Side-chain changes in a nanobody designed against ORF19

A binder for this site faces a mixed surface, where hydrophobic side chains on helices lie close to acidic and basic ones. It must cover the nonpolar parts without stranding a charge. The target is ORF19 of Nitrosopumilaceae spindle-shaped virus, or possibly one domain of it, and the binder is a 118-residue nanobody. All structures, and all gains, losses and ties, are computational estimates rather than measurements.

Target sequence: MAKRGLDIMSLIVHLLNQISQYEVGNIDKLPTVKEYKKLFNSLDFDEIDNFLRGCESHISSVQKTEHLVESQKKDICHNVLVLYKMAKPIATKKMKSRLMGDLKQ

Starting nanobody: QVQLVESGGGLVQAGGSLRLSCAASGSTDSISFMGWYRQAPGKERELVAAISYSGTVIYYADSVKGRFTISRDNAKNTVYLQMNSLKPEDTAVYYCAALTRTSTPLYWGQGTQVTVSS

Predicted structure:
């Protein structure tokens, strides 16, 4: 899923599209929380850091989009924040693990 | 190759504040995250706070949560540690460190002394 050649913004867009397709009834099921966490754990630190940054940038972009009504902006940002909140603790653990491990050298 | 230079240490009364700076130079584009460690006399060096290159991933040791704030200015390649409500037990040499994407060992600064008097 998170291949080296896959740009992180493309991953964000893919995950949001899955949510959108579920909301309109085109797919029956979303990944579970456990499945999302498995995806995020498979990313290296720079990839998950870029994912979090990309989520923040996307929220900013949505807020500035004058073609969307406020309820649409709220729904999109909520979905981004759900993904963000799952990924951020994982990124923190990865960073801490490297910094604590390297200290013992 | 990365060089780190700390500044901002000094002597301060308990309850006071200091702001440490760590300026990075050299191959700074390769840095994944930076952090502050501290070492008091007779004690092991400990991780105090860390921040990712993007600034979105931040860690604090329990002993400093709510009192210290780490931040980053990528235009200046500088990381800051704002230390508020300082206690005598915060007395230590504070070291800046950086980890690059490709490097296993941390790059270290020279350290800056922080002394908190009661």
């Amino acid at each position: 899923m998170a291949k080296r050649g896959l740009d992180i913004m493309s991953l964000i867009v893919h995950l949001l599209n899955q949510i959108s397709q579920y909301e309109v009834g085109n797919i029956d099921k979303l990944p579970t929380v456990k499945e999302y966490k498995k995806l995020f754990n498979s990313l290296d630190f720079d990839e998950i850091d870029n994912f979090l940054r990309g989520c923040e940038s996307h929220i900013s972009s949505v807020q500035k989009t004058e073609h969307l009504v406020e309820s649409q902006k709220k729904d999109i940002c909520h979905n981004v924040l759900v993904l963000y909140k799952m990924a951020k603790p994982i990124a923190t653990k990865k960073m801490k693990s490297r910094l604590m491990g390297d200290l013992k050298q | 190759q990365v060089q780190l230079v700390e500044s901002g240490g000094g002597l301060v009364q308990a309850g006071g504040s200091l702001r440490l700076s760590c300026a990075a130079s050299g191959s700074t584009d390769s840095i994944s995250f930076m952090g502050w460690y501290r070492q008091a006399p007779g004690k092991e060096r400990e991780l105090v706070a860390a921040i990712s290159y993007s600034g979105t991933v931040i860690y604090y040791a329990d002993s400093v949560k709510g009192r210290f704030t780490i931040s980053r200015d990528n235009a200046k390649n500088t990381v800051y540690l704002q230390m508020n409500s300082l206690k005598p037990e915060d007395t230590a040499v504070y070291y800046c460190a950086a980890l690059t994407r490709t490097s296993t060992p941390l790059y270290w600064g020279q350290g800056t002394q922080v002394t908190v008097s009661s």

Numbering is sequential along each chain, not by an antibody scheme. Residues spelled in full belong to the binder and three-letter names to the target. Each mutant derives from the working design, the best so far, and is compared with it.

(1) Valine 57 to serine in CDR2 accompanies serine 103 to lysine in CDR3. The valine packs against Phe45, Ala91, Thr92 and Met95, while serine 103 grazes Arg98. The binder bearing these changes is predicted to underperform the working design. Serine 57 retains only Met95, and the lysine remains peripheral. Lost nonpolar packing is the likely cost.

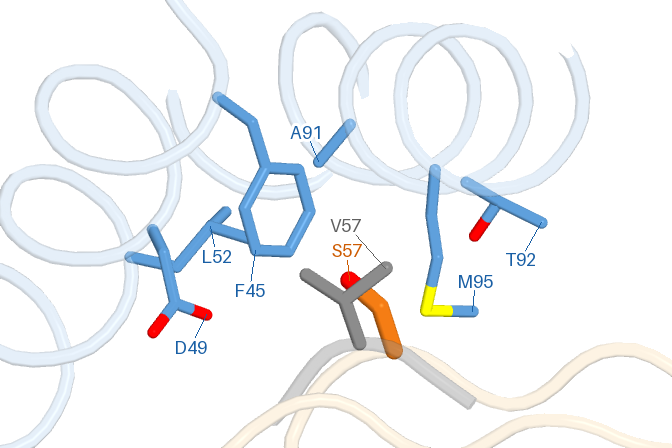
Valine 57 to serine near Phe45 and Met95, with the old side chain gray, the new one orange and target residues blue. Dashes in these pictures mark polar contacts in a single prediction; the text counts only contacts that most of the models share.

(2) Valine 57 to isoleucine, at the same patch, joins threonine 104 to valine, which replaces a CDR3 residue skirting Asp102 and Gln105. Modelled with the target, this mutant is seemingly a weaker binder. Its placement is uncertain, so crowding by the longer isoleucine is only a possibility.

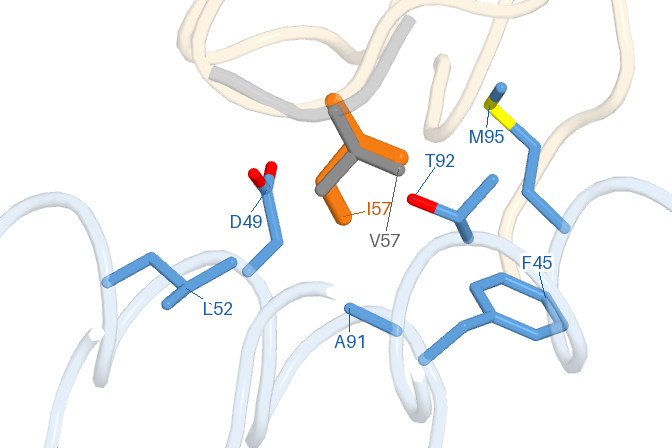
Valine 57 to isoleucine, with Phe45, Ala91, Thr92 and Met95.

(3) The changes are phenylalanine 33 to tyrosine in CDR1, with alanine 50 to isoleucine and tyrosine 53 to tryptophan in CDR2. The phenylalanine contacts Phe45, Met95, Arg98 and Leu99, the alanine meets Met95, and tyrosine 53 brushes Asp49. All told, predicted binding is far weaker. No reliable pose emerges; every change adds bulk, which may prevent close approach.

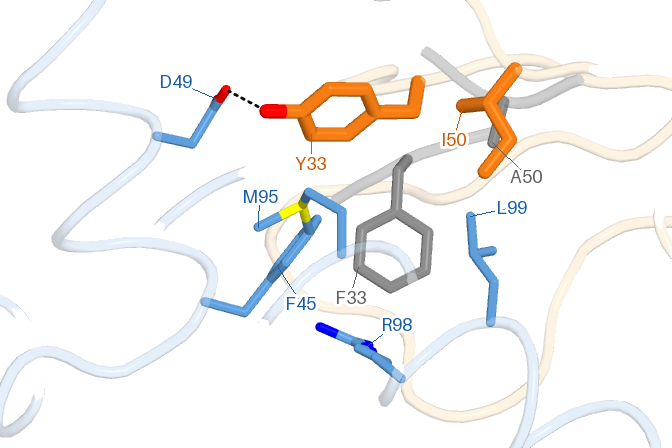
Phenylalanine 33 to tyrosine and alanine 50 to isoleucine, around Phe45, Met95 and Leu99.

(4) Serine 52 to asparagine is paired with tyrosine 59 to glutamate, both in CDR2. The serine touches Phe45 and hydrogen-bonds to Asp49; the tyrosine lies against Lys96. This binder is predicted to fall far below the working design and cannot be placed confidently. Although glutamate could complement Lys96, asparagine may fit poorly in the serine's space.

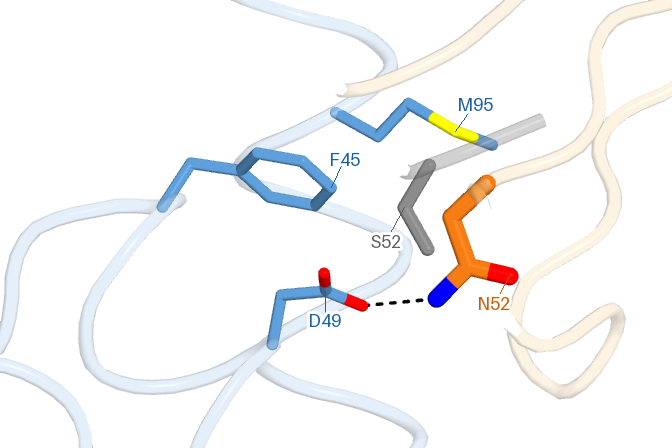
Serine 52 to asparagine, with Phe45, Asp49 and Met95.

(5) Phenylalanine 33 to isoleucine and valine 57 to aspartate alter residues covering Phe45 and Met95, while threonine 104 to alanine alters a marginal contact. The modelled mutant appears to bind more weakly. Isoleucine loses Arg98, alanine makes no steady contact, and aspartate gives up Ala91 and Thr92 while approaching Asp49. Repulsion between the carboxylates probably compounds the lost packing.

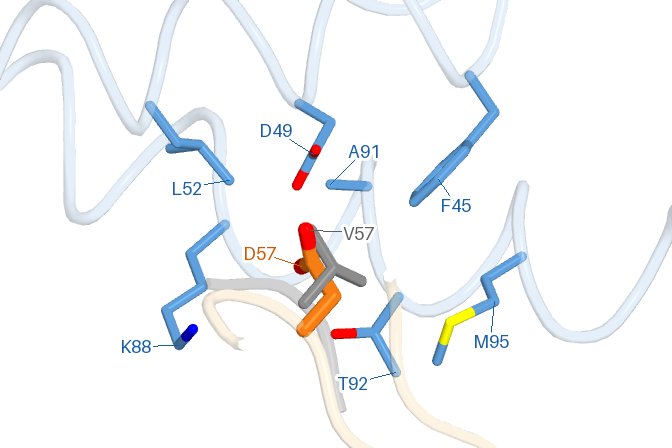
Valine 57 to aspartate, with Phe45, Asp49, Ala91 and Met95.

(6) Serine 52 to isoleucine replaces a hydrogen-bond partner of Asp49. In CDR3, leucine 99 to alanine and leucine 106 to aspartate replace residues resting on Arg98 and Asp102, respectively. Overall, the mutant is expected to bind far more weakly. Its pose is unresolved, but the missing hydroxyl and an acid introduced near Asp102 are plausible liabilities.

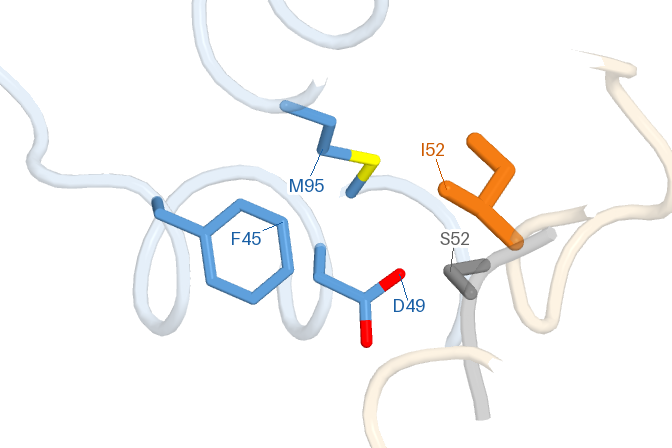
Serine 52 to isoleucine beside Phe45 and Asp49.

(7) Serine 32 to alanine in CDR1 accompanies isoleucine 51 to lysine in CDR2. The serine hydrogen-bonds to Asp46, whereas the isoleucine scarcely reaches Met95. The binder carrying both is predicted to trail the working design. No dependable pose is available. Alanine cannot make the hydroxyl's bond, and lysine may disturb a position that usually faces the nanobody core.

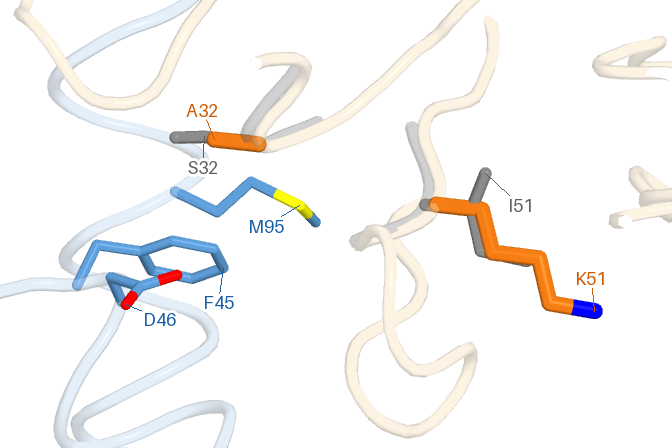
Serine 32 to alanine and isoleucine 51 to lysine, with Phe45, Asp46 and Met95.

(8) Serine 54 to threonine in CDR2 joins leucine 106 to proline. The serine bonds to Asp49 through backbone and side chain and touches Arg53; the leucine rests on Asp102. In the modelled complex, this mutant is seemingly a far stronger binder, and it becomes the working design. Threonine preserves the bonds and adds packing on Asp49, while proline keeps Asp102. Elsewhere, threonine 56 reaches Arg53 and the backbone of threonine 100 bonds to Arg98, although tryptophan 108 leaves Leu103 and arginine 101 nears the like-charged Arg4. A snugger CDR2 and a stiffer CDR3 could each contribute.

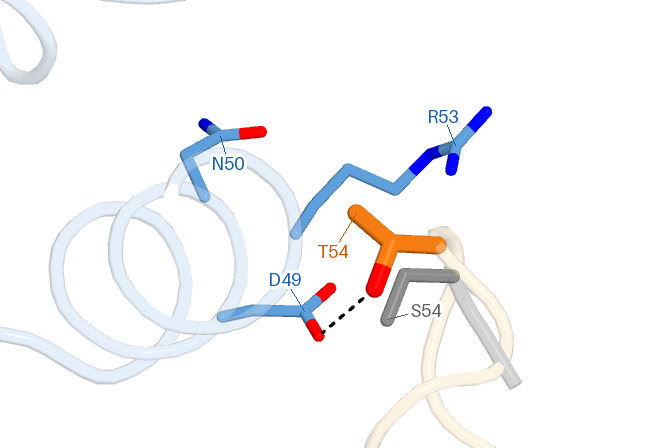
Serine 54 to threonine, with Asp49, Asn50 and Arg53.

(9) The changes are serine 32 to valine, leucine 99 to glutamine and proline 106 to histidine, at residues contacting Asp46, Arg98 and Asp102, respectively. On balance, predicted binding weakens. Valine packs on Phe45 but forfeits the Asp46 bond. Glutamine bonds to Arg98 and Asp102, and histidine also bonds to Asp102. These new bonds may merely replace bonds to water, failing to offset the loss of the hydroxyl or proline.

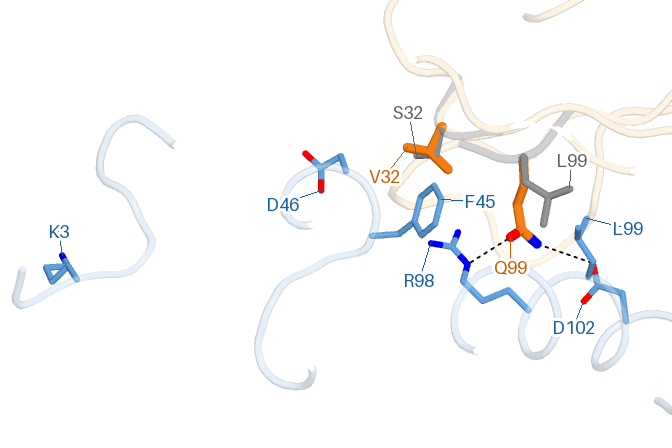
Serine 32 to valine and leucine 99 to glutamine, with Phe45, Asp46, Arg98 and Asp102.

(10) Phenylalanine 33 to alanine, threonine 56 to isoleucine and tyrosine 59 to valine come together. The phenylalanine spans Phe45, Met95, Arg98 and Leu99, and the tyrosine contacts Lys96. The threonine touches Leu52 and Arg53 and bonds to Asp49 and, through its backbone, Lys88. This binder is predicted to outperform the working design and replaces it. Alanine keeps only Met95, and valine meets Met95 and Lys96. Isoleucine loses the hydrogen bonds but packs along Leu52, Arg53 and Glu56. That nonpolar coverage may help, as may removing bulky rings; the effects are not separated.

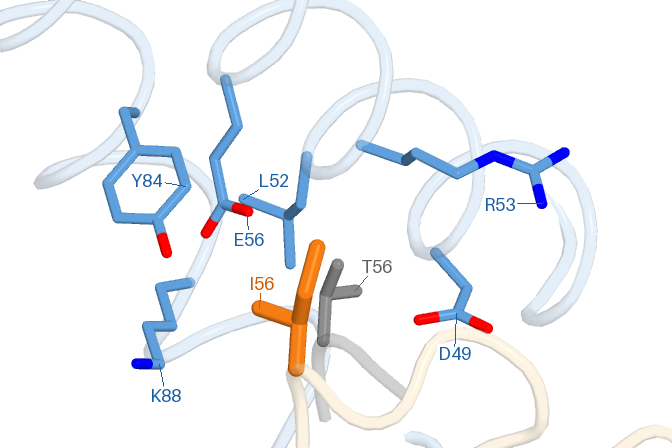
Threonine 56 to isoleucine, with Leu52, Arg53, Glu56 and Lys88.

(11) Isoleucine 51 to aspartate and threonine 54 to histidine accompany proline 105 to histidine in CDR3. The threonine bonds to Asp49, while the isoleucine and proline graze Met95 and Asp102, respectively. As modelled, the mutant seems a far weaker binder. Histidine 54 exchanges the Asp49 bonds for bonding to Asn50, histidine 105 bonds to Asp102, and arginine 101 loses its salt bridge with Asp44. Weaker anchoring at Asp49 is a likely cause, and aspartate 51 may also unsettle the fold.

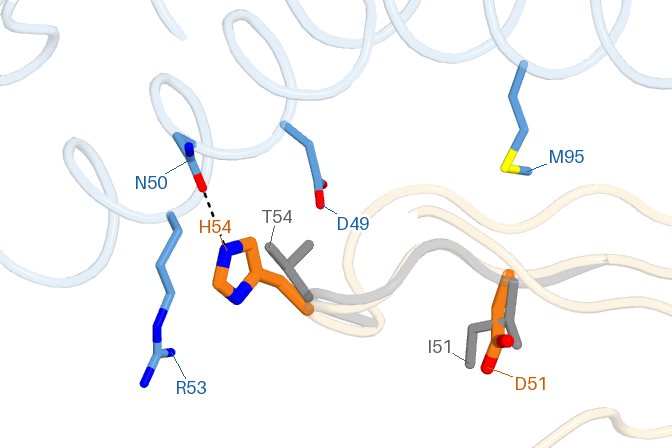
Threonine 54 to histidine and isoleucine 51 to aspartate, with Asp49, Asn50, Arg53 and Met95.

(12) This mutant combines serine 32 to tyrosine, isoleucine 56 to threonine and proline 106 to leucine. The serine contacts Phe45 and bonds to Asp46, the isoleucine covers Leu52, Arg53 and Glu56, and the proline meets Asp102. All told, it is predicted to bind far more weakly. Tyrosine touches Asp46 without bonding, threonine regains its earlier bonds but loses Glu56, and leucine hardly engages the target. The reversions hint that isoleucine or proline is useful, but the tyrosine confounds that reading.

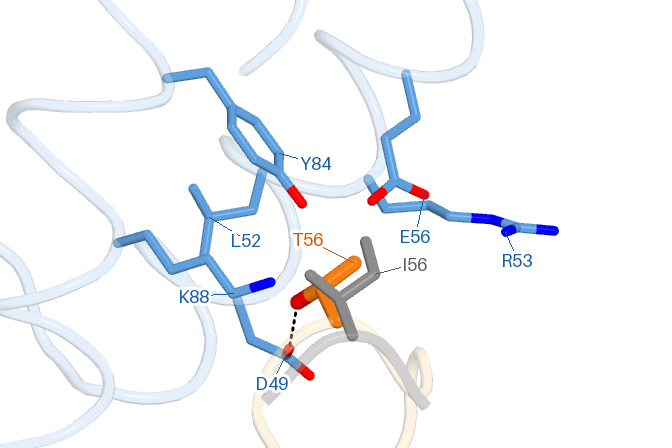
Isoleucine 56 to threonine, with Asp49, Leu52, Glu56 and Lys88.

(13) Alanine 50 to leucine joins valine 57 to threonine. The alanine now touches Leu99, and the valine occupies its original patch. The resulting binder is predicted to perform far below the working design. Leucine adds Met95, and threonine bonds to Asp49 but leaves Ala91 and Thr92. Framework tyrosine 37 loses its bond to the Leu99 backbone, leucine 47 loses Met100, and threonine 54 loses its backbone bond to Asp49. Such dispersed losses suggest that the binder shifts, perhaps pushed by the larger leucine.

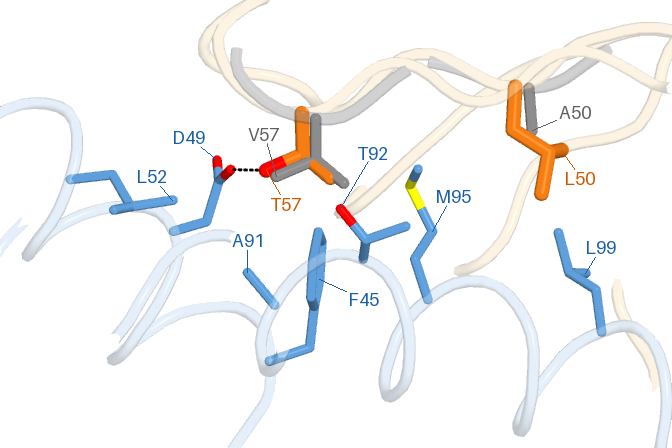
Valine 57 to threonine and alanine 50 to leucine, with Phe45, Asp49, Met95 and Leu99.

(14) The changes are serine 52 to isoleucine, isoleucine 56 to arginine and leucine 99 to proline. The old residues bond to Asp49, cover Leu52, Arg53 and Glu56, and contact Arg98 and Leu99, respectively. Modelling indicates a far weaker binder, with no trustworthy pose. The hydroxyl at 52 is again absent, arginine might repel Arg53 or Lys88, and proline could distort CDR3.

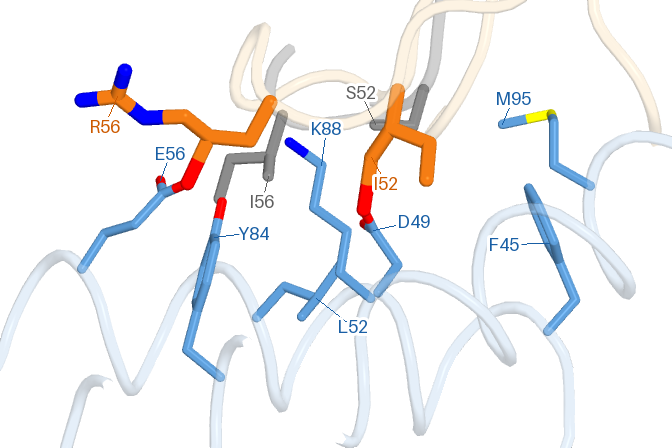
Isoleucine 56 to arginine and serine 52 to isoleucine, with Asp49, Leu52, Glu56 and Lys88.

(15) Valine 59 to tyrosine accompanies proline 106 to lysine. The valine touches Met95 and Lys96, and the proline touches Asp102. Overall, predicted binding is about the same, and neither change is kept. Tyrosine packs on Lys96 and Met100, while lysine forms a salt bridge with Asp102 and bonds to the Leu99 backbone. Both positions may tolerate alternatives, unless opposing effects cancel.

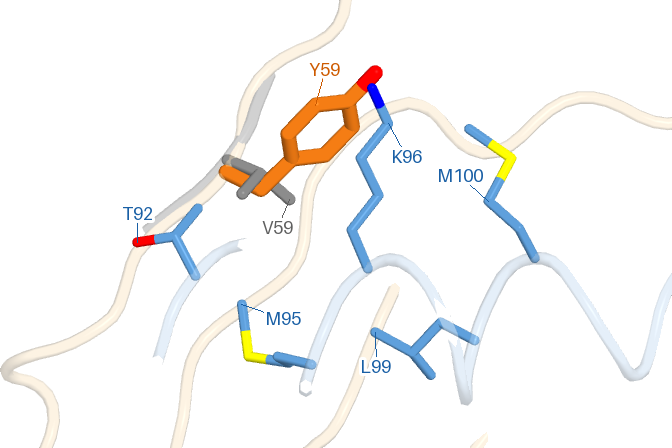
Valine 59 to tyrosine, with Met95, Lys96 and Met100.

(16) Serine 52 to threonine, isoleucine 56 to phenylalanine and serine 103 to asparagine are combined. Serine 52 bonds to Asp49, the isoleucine covers Leu52, Arg53 and Glu56, and the backbone of serine 103 now bonds to Arg98. This binder is expected to underperform the working design by a wide margin. Its position is uncertain. Threonine retains a hydroxyl, so added bulk, here or at 56, may be the problem.

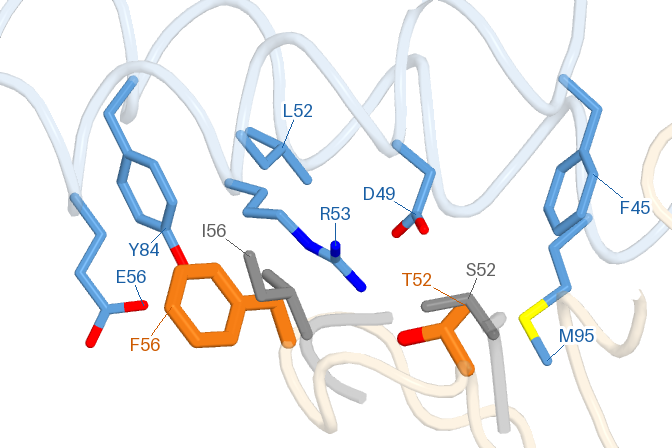
Isoleucine 56 to phenylalanine and serine 52 to threonine, with Phe45, Asp49, Leu52 and Arg53.

(17) Threonine 54 to arginine replaces a residue bonded to Asp49, and threonine 104 to asparagine replaces one skirting Asp102 and Gln105. The modelled mutant is apparently a far weaker binder. Asparagine stays peripheral, while arginine, like histidine earlier, trades the Asp49 bonds for Asn50. That exchange probably dominates, aggravated here by the positive charge of nearby Arg53.

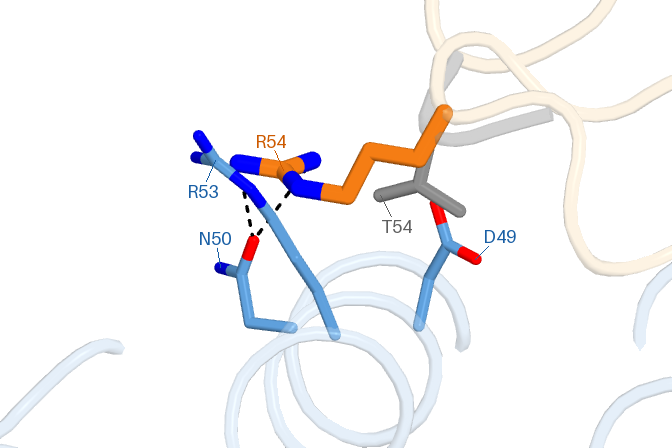
Threonine 54 to arginine, with Asp49, Asn50 and Arg53.

(18) Isoleucine 51 to methionine joins leucine 99 to phenylalanine. The isoleucine grazes Met95, and the leucine packs on Arg98 and Leu99. All told, the mutant is predicted to bind much as before and is not adopted. Both replacements keep those contacts, probably because they remain hydrophobic. Elsewhere, isoleucine 56 gains Lys88 and arginine 101 gains Asp46, while alanine 33 loses Met95 and valine 57 loses Phe45.

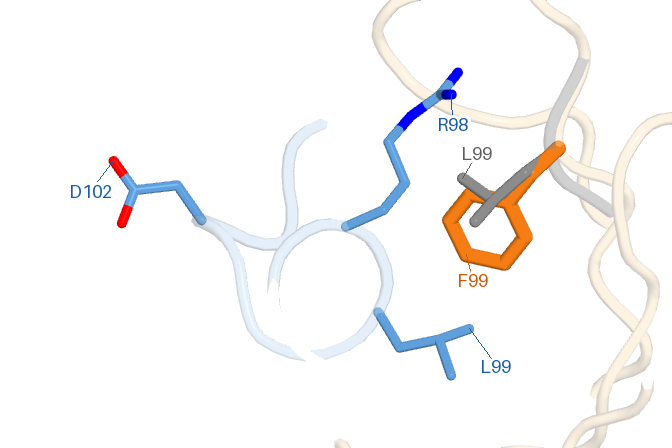
Leucine 99 to phenylalanine, with Arg98, Leu99 and Asp102.

The best design is mutant 10, which carries threonine 54 and proline 106 from mutant 8 alongside alanine 33, isoleucine 56 and valine 59. Its interface is modelled with confidence, and it is predicted to bind far better than the starting nanobody.

Final sequence: QVQLVESGGGLVQAGGSLRLSCAASGSTDSISAMGWYRQAPGKERELVAAISYTGIVIVYADSVKGRFTISRDNAKNTVYLQMNSLKPEDTAVYYCAALTRTSTPPYWGQGTQVTVSS

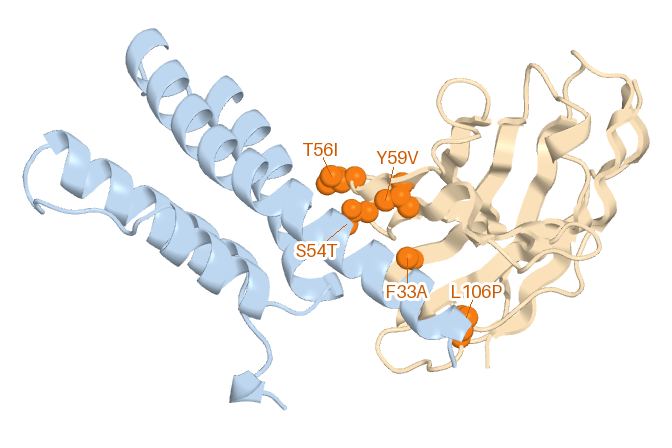
The final complex, with the target pale blue, the binder pale orange and side chains differing from the start as orange spheres.

Because changes always come in groups, the preferences of single positions remain inferences. The predictions favor small hydroxyl side chains facing the target's acids: serine 32 at Asp46, and serine 52 and threonine 54 at Asp49. Beside them, they favor compact aliphatic residues, with valine 57 on Phe45, Ala91, Thr92 and Met95, and isoleucine 56 along Leu52, Arg53 and Glu56. Small residues at 33 and 50 suit the surface around Met95 and Leu99.

Framework tyrosine 37, arginine 45, leucine 47 and tryptophan 108, never varied, cover Leu99, Met100 and Leu103. CDR3 adds backbone bonds to Arg98 and a salt bridge from arginine 101 to Asp44. There appears to be latitude for leucine or phenylalanine at 99, proline or lysine at 106, and valine or tyrosine at 59.

The predictions disfavor extra bulk at 50 and 52, large side chains at 54 and 56, polar residues at 57, charge at 51, and like charges near Asp49, Arg53 or Asp102. New hydrogen bonds elsewhere do not appear to compensate for losing those to Asp46 and Asp49.